# How a nanobody's CDRs meet the C-terminal strand of acetolactate synthase

Target, an acetolactate synthase from Rhodobacterales (possibly one domain of it): MRDTLSFSVLAFAGLGLWAQPTLAAELPNLPSGLVPQLLEEFVEVKPDGIFTYARFRFVAPELSDNASLDYEALADDFLVLCEQYALPKLSDQPEPIDRVIISFSDRAIEFGLSDPDAIQFFEQFTLKSGACIWEQF

Binder, the starting nanobody: QVQLVESGGGLVQAGDSLRLSCAASGRTFSIRYLGWFRQAPGKERERVASISYYGSRTDYADSVKGRFTISRDNAKRTLYLQMNTLKPEDTAVYYCAAKDPNARLYWGQGTQVTVSS

Every structure and every change in binding discussed here was computed; nothing was measured at the bench. Numbering runs sequentially along each chain, so it won't match the usual antibody schemes.

The nanobody sat on a part of the target rich in aromatic rings. The target's Phe122, Glu123 and Gln124 ran through the middle of the site, its C-terminal residues Gln136 and Phe137 lay under CDR2 and part of CDR3, and a loop from Phe111 to Pro116 bordered CDR1 and CDR3. Charge was mixed: the target's Glu123 and Asp48 are acidic, while its Arg55 is basic. In the starting pose, the binder's Phe29 reached Ser114 and Pro116, Tyr33 and Ser50 covered the C-terminal end, and Asn102 lay against Phe111.

Each mutant below was compared with the best design so far, called the parent. A mutant replaced the parent only if it was predicted to bind better.

## CDR1 and CDR2 beside Pro116 and Gln136

The first mutant carried F29L in CDR1, and computed binding went down, so the parent stayed. Phe29 had rested on the target's Ser114 and Pro116; Leu29 held no lasting contact with the target. Leucine is greasy too, but it has no aromatic ring, and that loss of flat surface probably mattered.

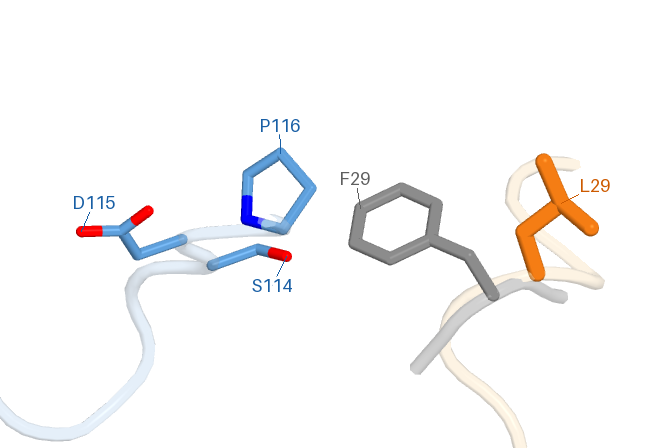
F29L, with the old side chain in gray, the new one in orange and the target's Ser114, Asp115 and Pro116 in blue. Each close-up shows one of several predicted models, with close polar atoms joined by dashes; only those that persist from model to model count as bonds in the text.

T58I, in CDR2, was predicted to be tolerated, with binding about level, and the parent was kept. Both Thr58 and Ile58 only grazed the target's Gln136. Elsewhere the binder's Arg32 gained a salt bridge with Glu123, while Phe29 lost Ser114 and Asn102 lost its packing on Phe111. These gains and losses may simply have offset each other.

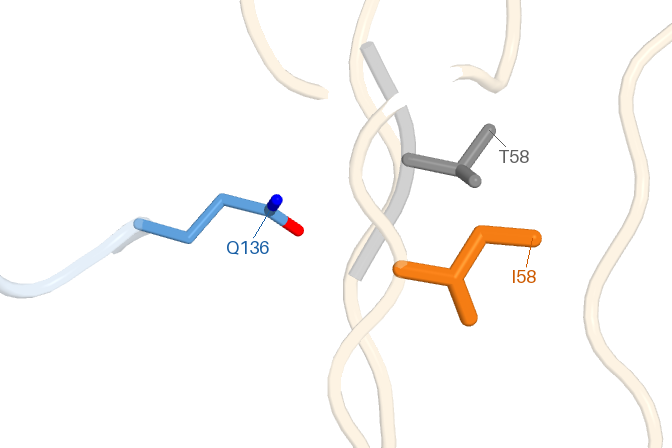
T58I beside the target's Gln136.

## CDR1 and CDR3 around Phe122

The next mutant joined R32K in CDR1 to D100L in CDR3, and the pair was predicted to be badly damaging. In the parent, Arg32 lay on the target's Phe122 and Asp100 touched the same ring lightly. The mutant's placement on the target could not be predicted with confidence, so no new contacts can be read. D100L swapped a charge for a greasy side chain, but this mutant alone can't say which substitution did the harm.

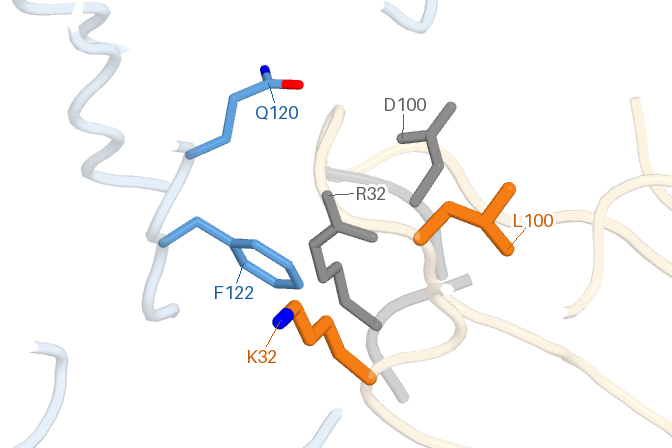
R32K and D100L near the target's Gln120 and Phe122.

D100E came alone, and computed binding again dropped sharply; the parent did not change. Glutamate keeps the negative charge and is only one carbon longer, yet the predicted pose was lost. Asp100 had made just that slight contact with Phe122, so the contacts don't explain the size of the drop. Sensitivity to side-chain length is one possible reading.

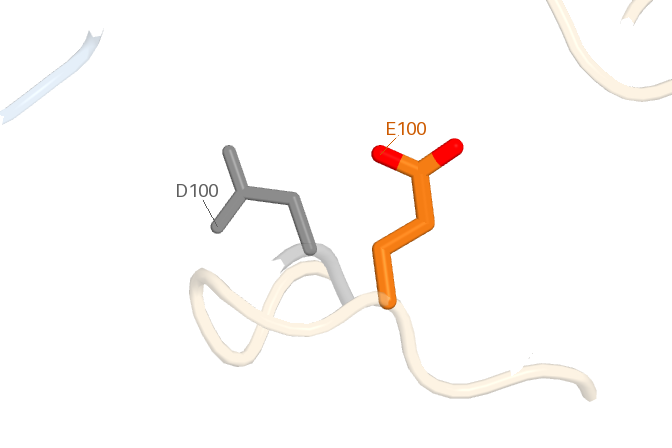
D100E, with no target residue close enough to be drawn.

R32K was then tried by itself. It was predicted to be damaging, though less so than when paired with D100L, and it was not carried forward. Lys32 still packed against Phe122, and the positive charge was kept. What disappeared was nearby: Ser50's hydrogen bond to Gln136, Lys99's packing on Gln124 and Phe29's contact with Ser114. Those losses may account for the decline, though why lysine caused them is unclear.

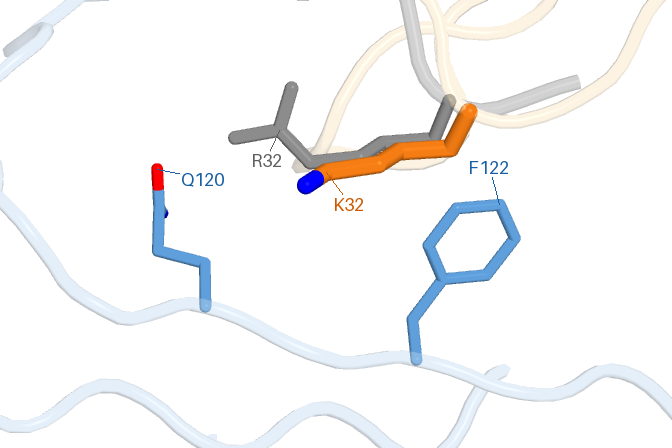
R32K near the target's Gln120 and Phe122.

With F29I, computed binding went down and the parent held. Phe29's contacts with Ser114 and Pro116 could not be followed into the mutant, whose pose was uncertain. As with leucine, the likely problem was a branched aliphatic chain standing in for a ring.

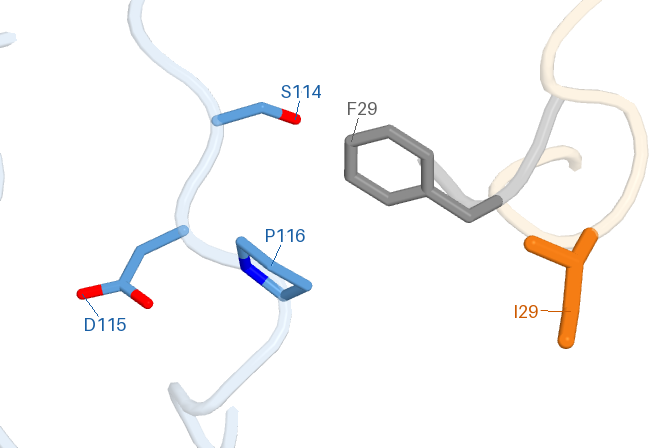
F29I near the target's Ser114, Asp115 and Pro116.

A triple mutant followed: T58A in CDR2, with D100I and N102M in CDR3. It was predicted to be severely damaging, and the parent stayed. Asn102 had packed on the target's Phe111 and made a hydrogen bond to Arg55 through its own backbone, but no reliable pose showed what Met102 did instead. D100I removed a charge at a position where even glutamate had failed, which makes it a suspect, not a proven cause.

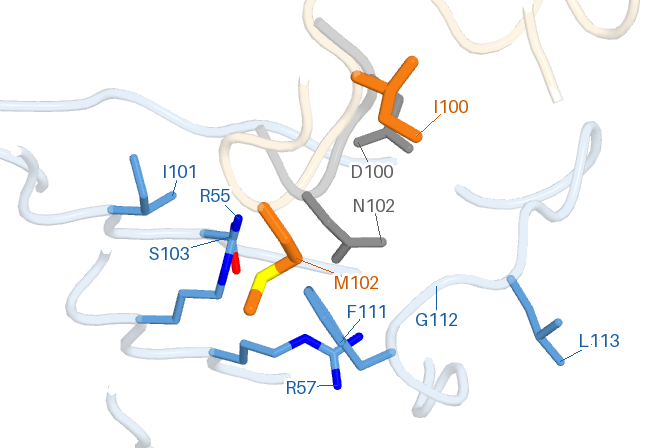
N102M and D100I, the variant laid onto the earlier design's pose, around the target's Arg55, Phe111 and Leu113.

## CDR2 over Gln136 and Phe137

S52Y enlarged a CDR2 side chain, and computed binding went down; the parent remained. Ser52 had only brushed Gln136, whereas Tyr52 packed on it firmly. In exchange, Ser50 lost its hydrogen bond to that same glutamine and Lys99 lost its packing on Gln124. The bulky ring probably gained less than its neighbors gave up.

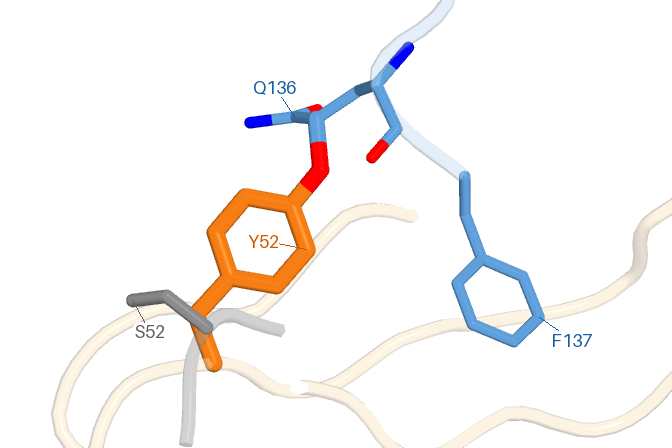
S52Y beside the target's Gln136 and Phe137.

Y33N, S50N and D100F were made together, and the combination was predicted to be highly damaging, leaving the parent in place. Tyr33 had covered Phe122, Gln136 and Phe137 and hydrogen-bonded to Glu123; Ser50 had packed on Gln136 and Phe137 and hydrogen-bonded to the former. No trustworthy pose emerged for the mutant. Asparagine at 33 gives up an aromatic ring facing two others, a plausible cost, but the three effects can't be separated.

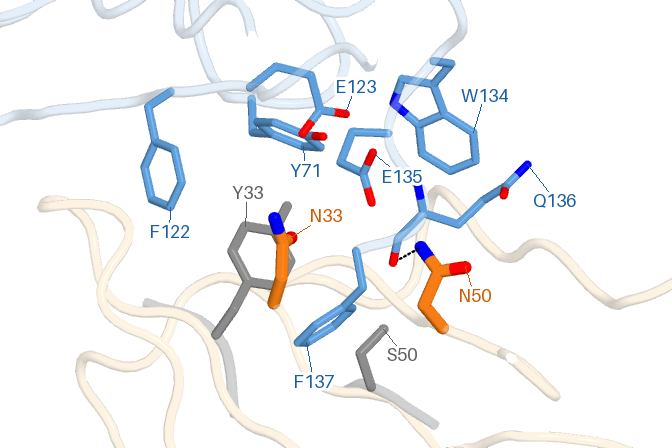
Y33N and S50N around the target's Phe122, Glu123, Gln136 and Phe137.

## CDR3 against the Phe111 to Leu113 loop

S52N in CDR2 and N102F in CDR3 came as a pair, and computed binding went up, so this mutant became the new parent. Asn102 had packed on Phe111 alone; Phe102 spread over Ile109, Phe111, Gly112 and Leu113 and kept the backbone hydrogen bond to Arg55. Asn52 made no lasting contact, and Ser50's hydrogen bond to Gln136 was lost. A large aromatic side chain suits such a greasy patch, so N102F is the likelier contributor, though neither substitution was tested alone.

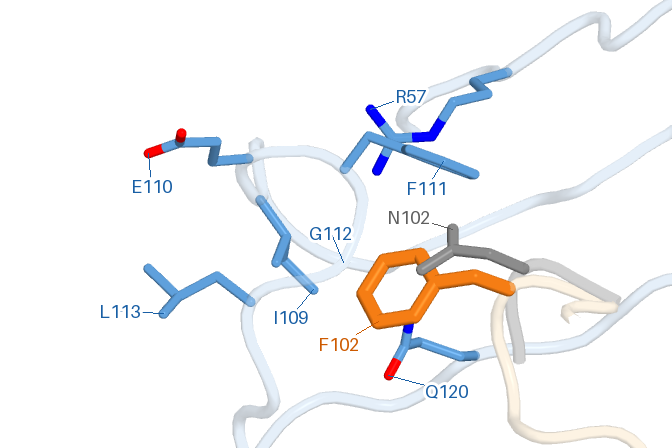
N102F over the target's Ile109, Phe111, Gly112 and Leu113.

On this new parent, P101W and F102M were predicted to be strongly damaging together, and neither was kept. Pro101 had packed on the target's Gln120, and Phe102 on the greasy patch just described. The mutant's pose was not reliable enough to show replacements. Tryptophan adds much bulk at 101 and methionine removes a ring at 102; either could be to blame.

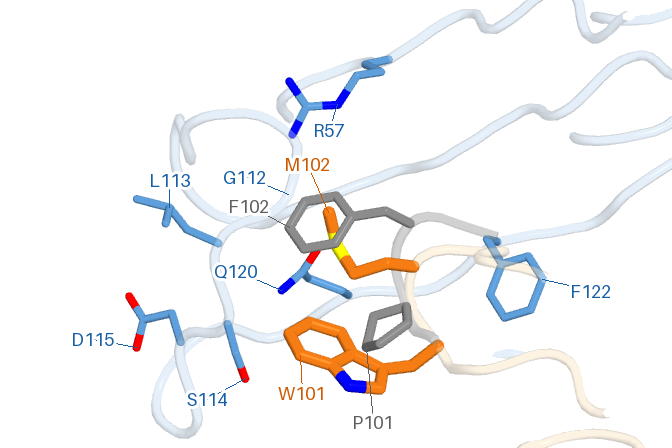
F102M and P101W near the target's Gly112, Leu113, Gln120 and Phe122.

F29L returned alongside L34E in CDR1 and D59G in CDR2. This trio was predicted to be tolerated, with no real change, and the parent was retained. Leu29 again held no steady contact, where Phe29 had touched Pro116. Glu34, like Leu34, only skimmed Phe137. Asp59's packing on Gln136 gave way to a hydrogen bond from Gly59's backbone to the same residue, which may have helped balance the loss at 29.

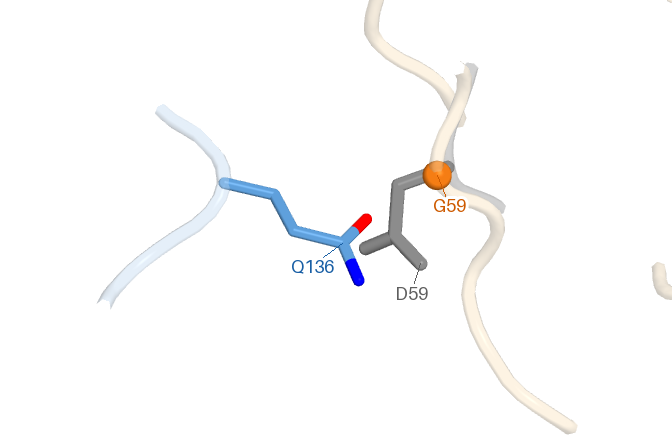
D59G beside the target's Gln136.

## CDR3 between Arg55 and Tyr53

A103V, a single substitution in CDR3, was predicted to be severely damaging, and the parent stood. Ala103 had packed on Ile101 and Phe122 and made a backbone hydrogen bond to Arg55. Valine is only slightly larger, but no dependable pose was found for it. Its extra bulk may not have fitted the surroundings this parent offered.

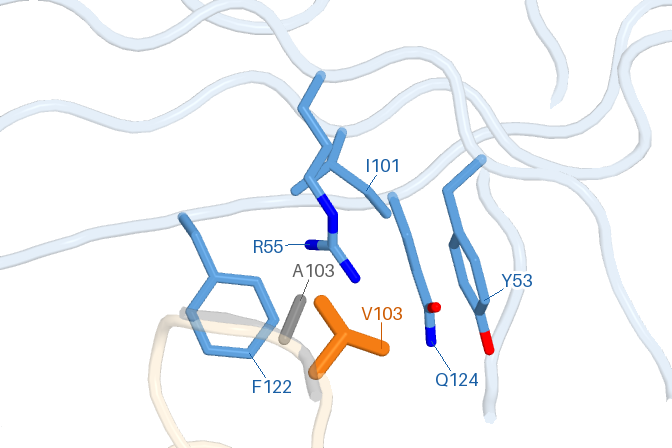
A103V near the target's Tyr53, Arg55, Ile101 and Phe122.

S50L in CDR2, with A97I and R104N in CDR3, sent computed binding sharply down, and the parent was unchanged. Ser50 and Ala97 had both packed on Phe137, while Arg104 packed on Phe111 and Gly112 and its side chain hydrogen-bonded to Gly112's backbone. None of this could be traced in the mutant. Two substitutions added bulk and the third removed a charge, so the cause stays open.

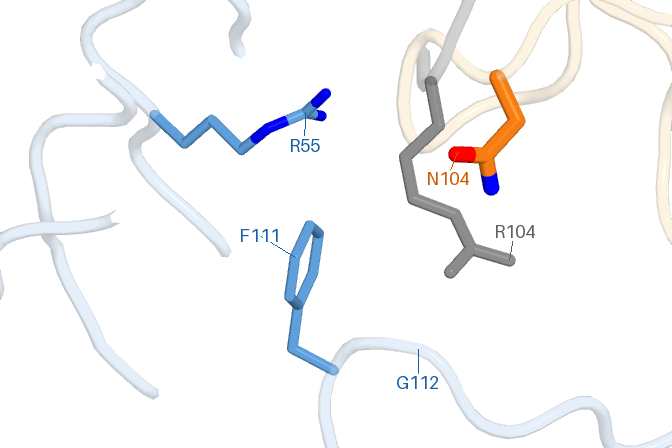
R104N near the target's Arg55, Phe111 and Gly112.

R32Q in CDR1, S56V in CDR2 and P101M in CDR3 were predicted to be advantageous as a set, and the mutant became the parent. Gln32 still packed on Phe122 without Arg32's charge. Val56 found Tyr71 and Glu72, where Ser56 had touched nothing steadily. Met101 exchanged Pro101's contact with Gln120 for packing on Phe122 and a backbone hydrogen bond to Arg55. The added greasy contacts from Val56 and Met101 probably helped, but their shares are unknown.

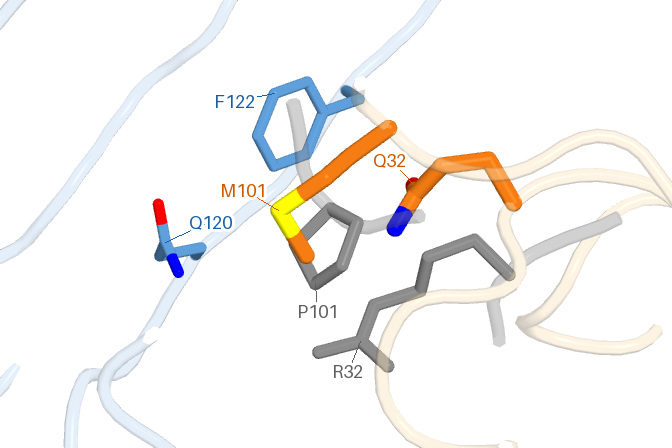
P101M and R32Q near the target's Gln120 and Phe122.

A103V was then made again on this changed background. This time computed binding went up, and the mutant became the parent. Ala103 now packed on Tyr53; Val103 kept that contact and added Pro47, although Lys99 lost a salt bridge with Asp48. The extra greasy surface seems to have been useful here, where the residue had different neighbors from those in the earlier attempt.

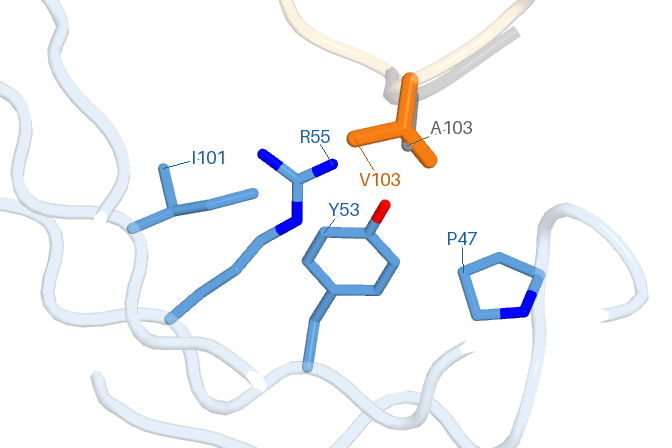
A103V near the target's Pro47, Tyr53, Arg55 and Ile101.

The last mutant combined Y33N in CDR1, N52V in CDR2 and L105I in CDR3. It was predicted to be very damaging and was not carried forward. Tyr33 had hydrogen-bonded to Glu123 and to Gln124's backbone while packing on Phe137; Asn33 merely grazed Phe122 and Phe137. Asn52, by now hydrogen-bonded to Tyr71 and Glu123, became a valine that can't replace those bonds with its side chain. Leu105's packing on Phe137 also went. The loss of polar contacts probably weighed heavily, but the three changes came together.

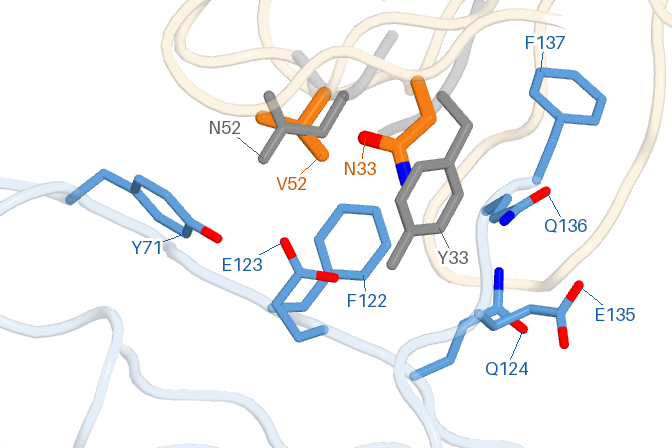
Y33N and N52V around the target's Tyr71, Glu123, Gln124 and Phe137.

## The whole interface

The best design overall was therefore the second A103V mutant, which was predicted to bind far better than the starting nanobody. It differed from the start by R32Q, S52N, S56V, P101M, N102F and A103V.

Final binder: QVQLVESGGGLVQAGDSLRLSCAASGRTFSIQYLGWFRQAPGKERERVASINYYGVRTDYADSVKGRFTISRDNAKRTLYLQMNTLKPEDTAVYYCAAKDMFVRLYWGQGTQVTVSS

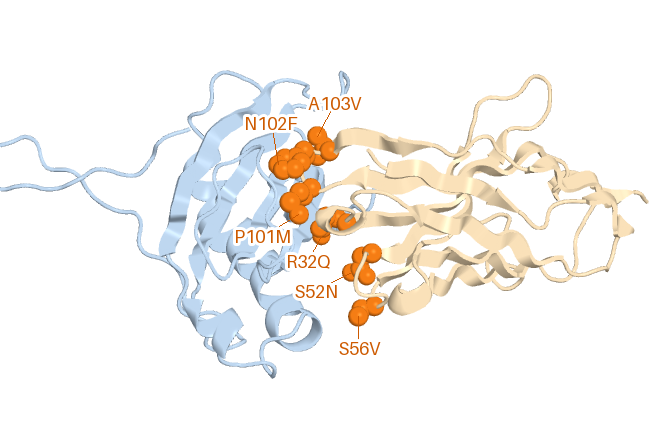
The whole final complex, target pale blue and binder pale orange, with the side chains that differ from the start as orange spheres.

## What this target wants from a binder

The predictions favor an aromatic anchor at 29, against Ser114 and Pro116: leucine and isoleucine each lowered computed binding alone, though leucine was tolerated alongside two other changes. They also favor keeping Tyr33, which pairs ring packing on Phe137 with hydrogen bonds around Glu123. Both mutants that lost it did much worse, but always with other changes present.

At 102, a large aromatic side chain appears to suit the greasy patch around Phe111, and methionine appeared only in failing combinations. Position 52 seems best kept small and polar: asparagine eventually hydrogen-bonded to Tyr71 and Glu123, whereas tyrosine did worse. At 32, a positive charge is not essential, since glutamine was accepted within a winning set. Greasy side chains at 56 and 101 look promising on the same evidence, but tryptophan at 101 is doubtful.

Asp100 is best left alone. Every mutant that changed it fared far worse, including the single change to glutamate, although its contacts don't say why. Position 103 carries the broadest lesson: the same valine was predicted to be harmful on one background and helpful on another, so a substitution that fails once may merit a second try after its neighbors change.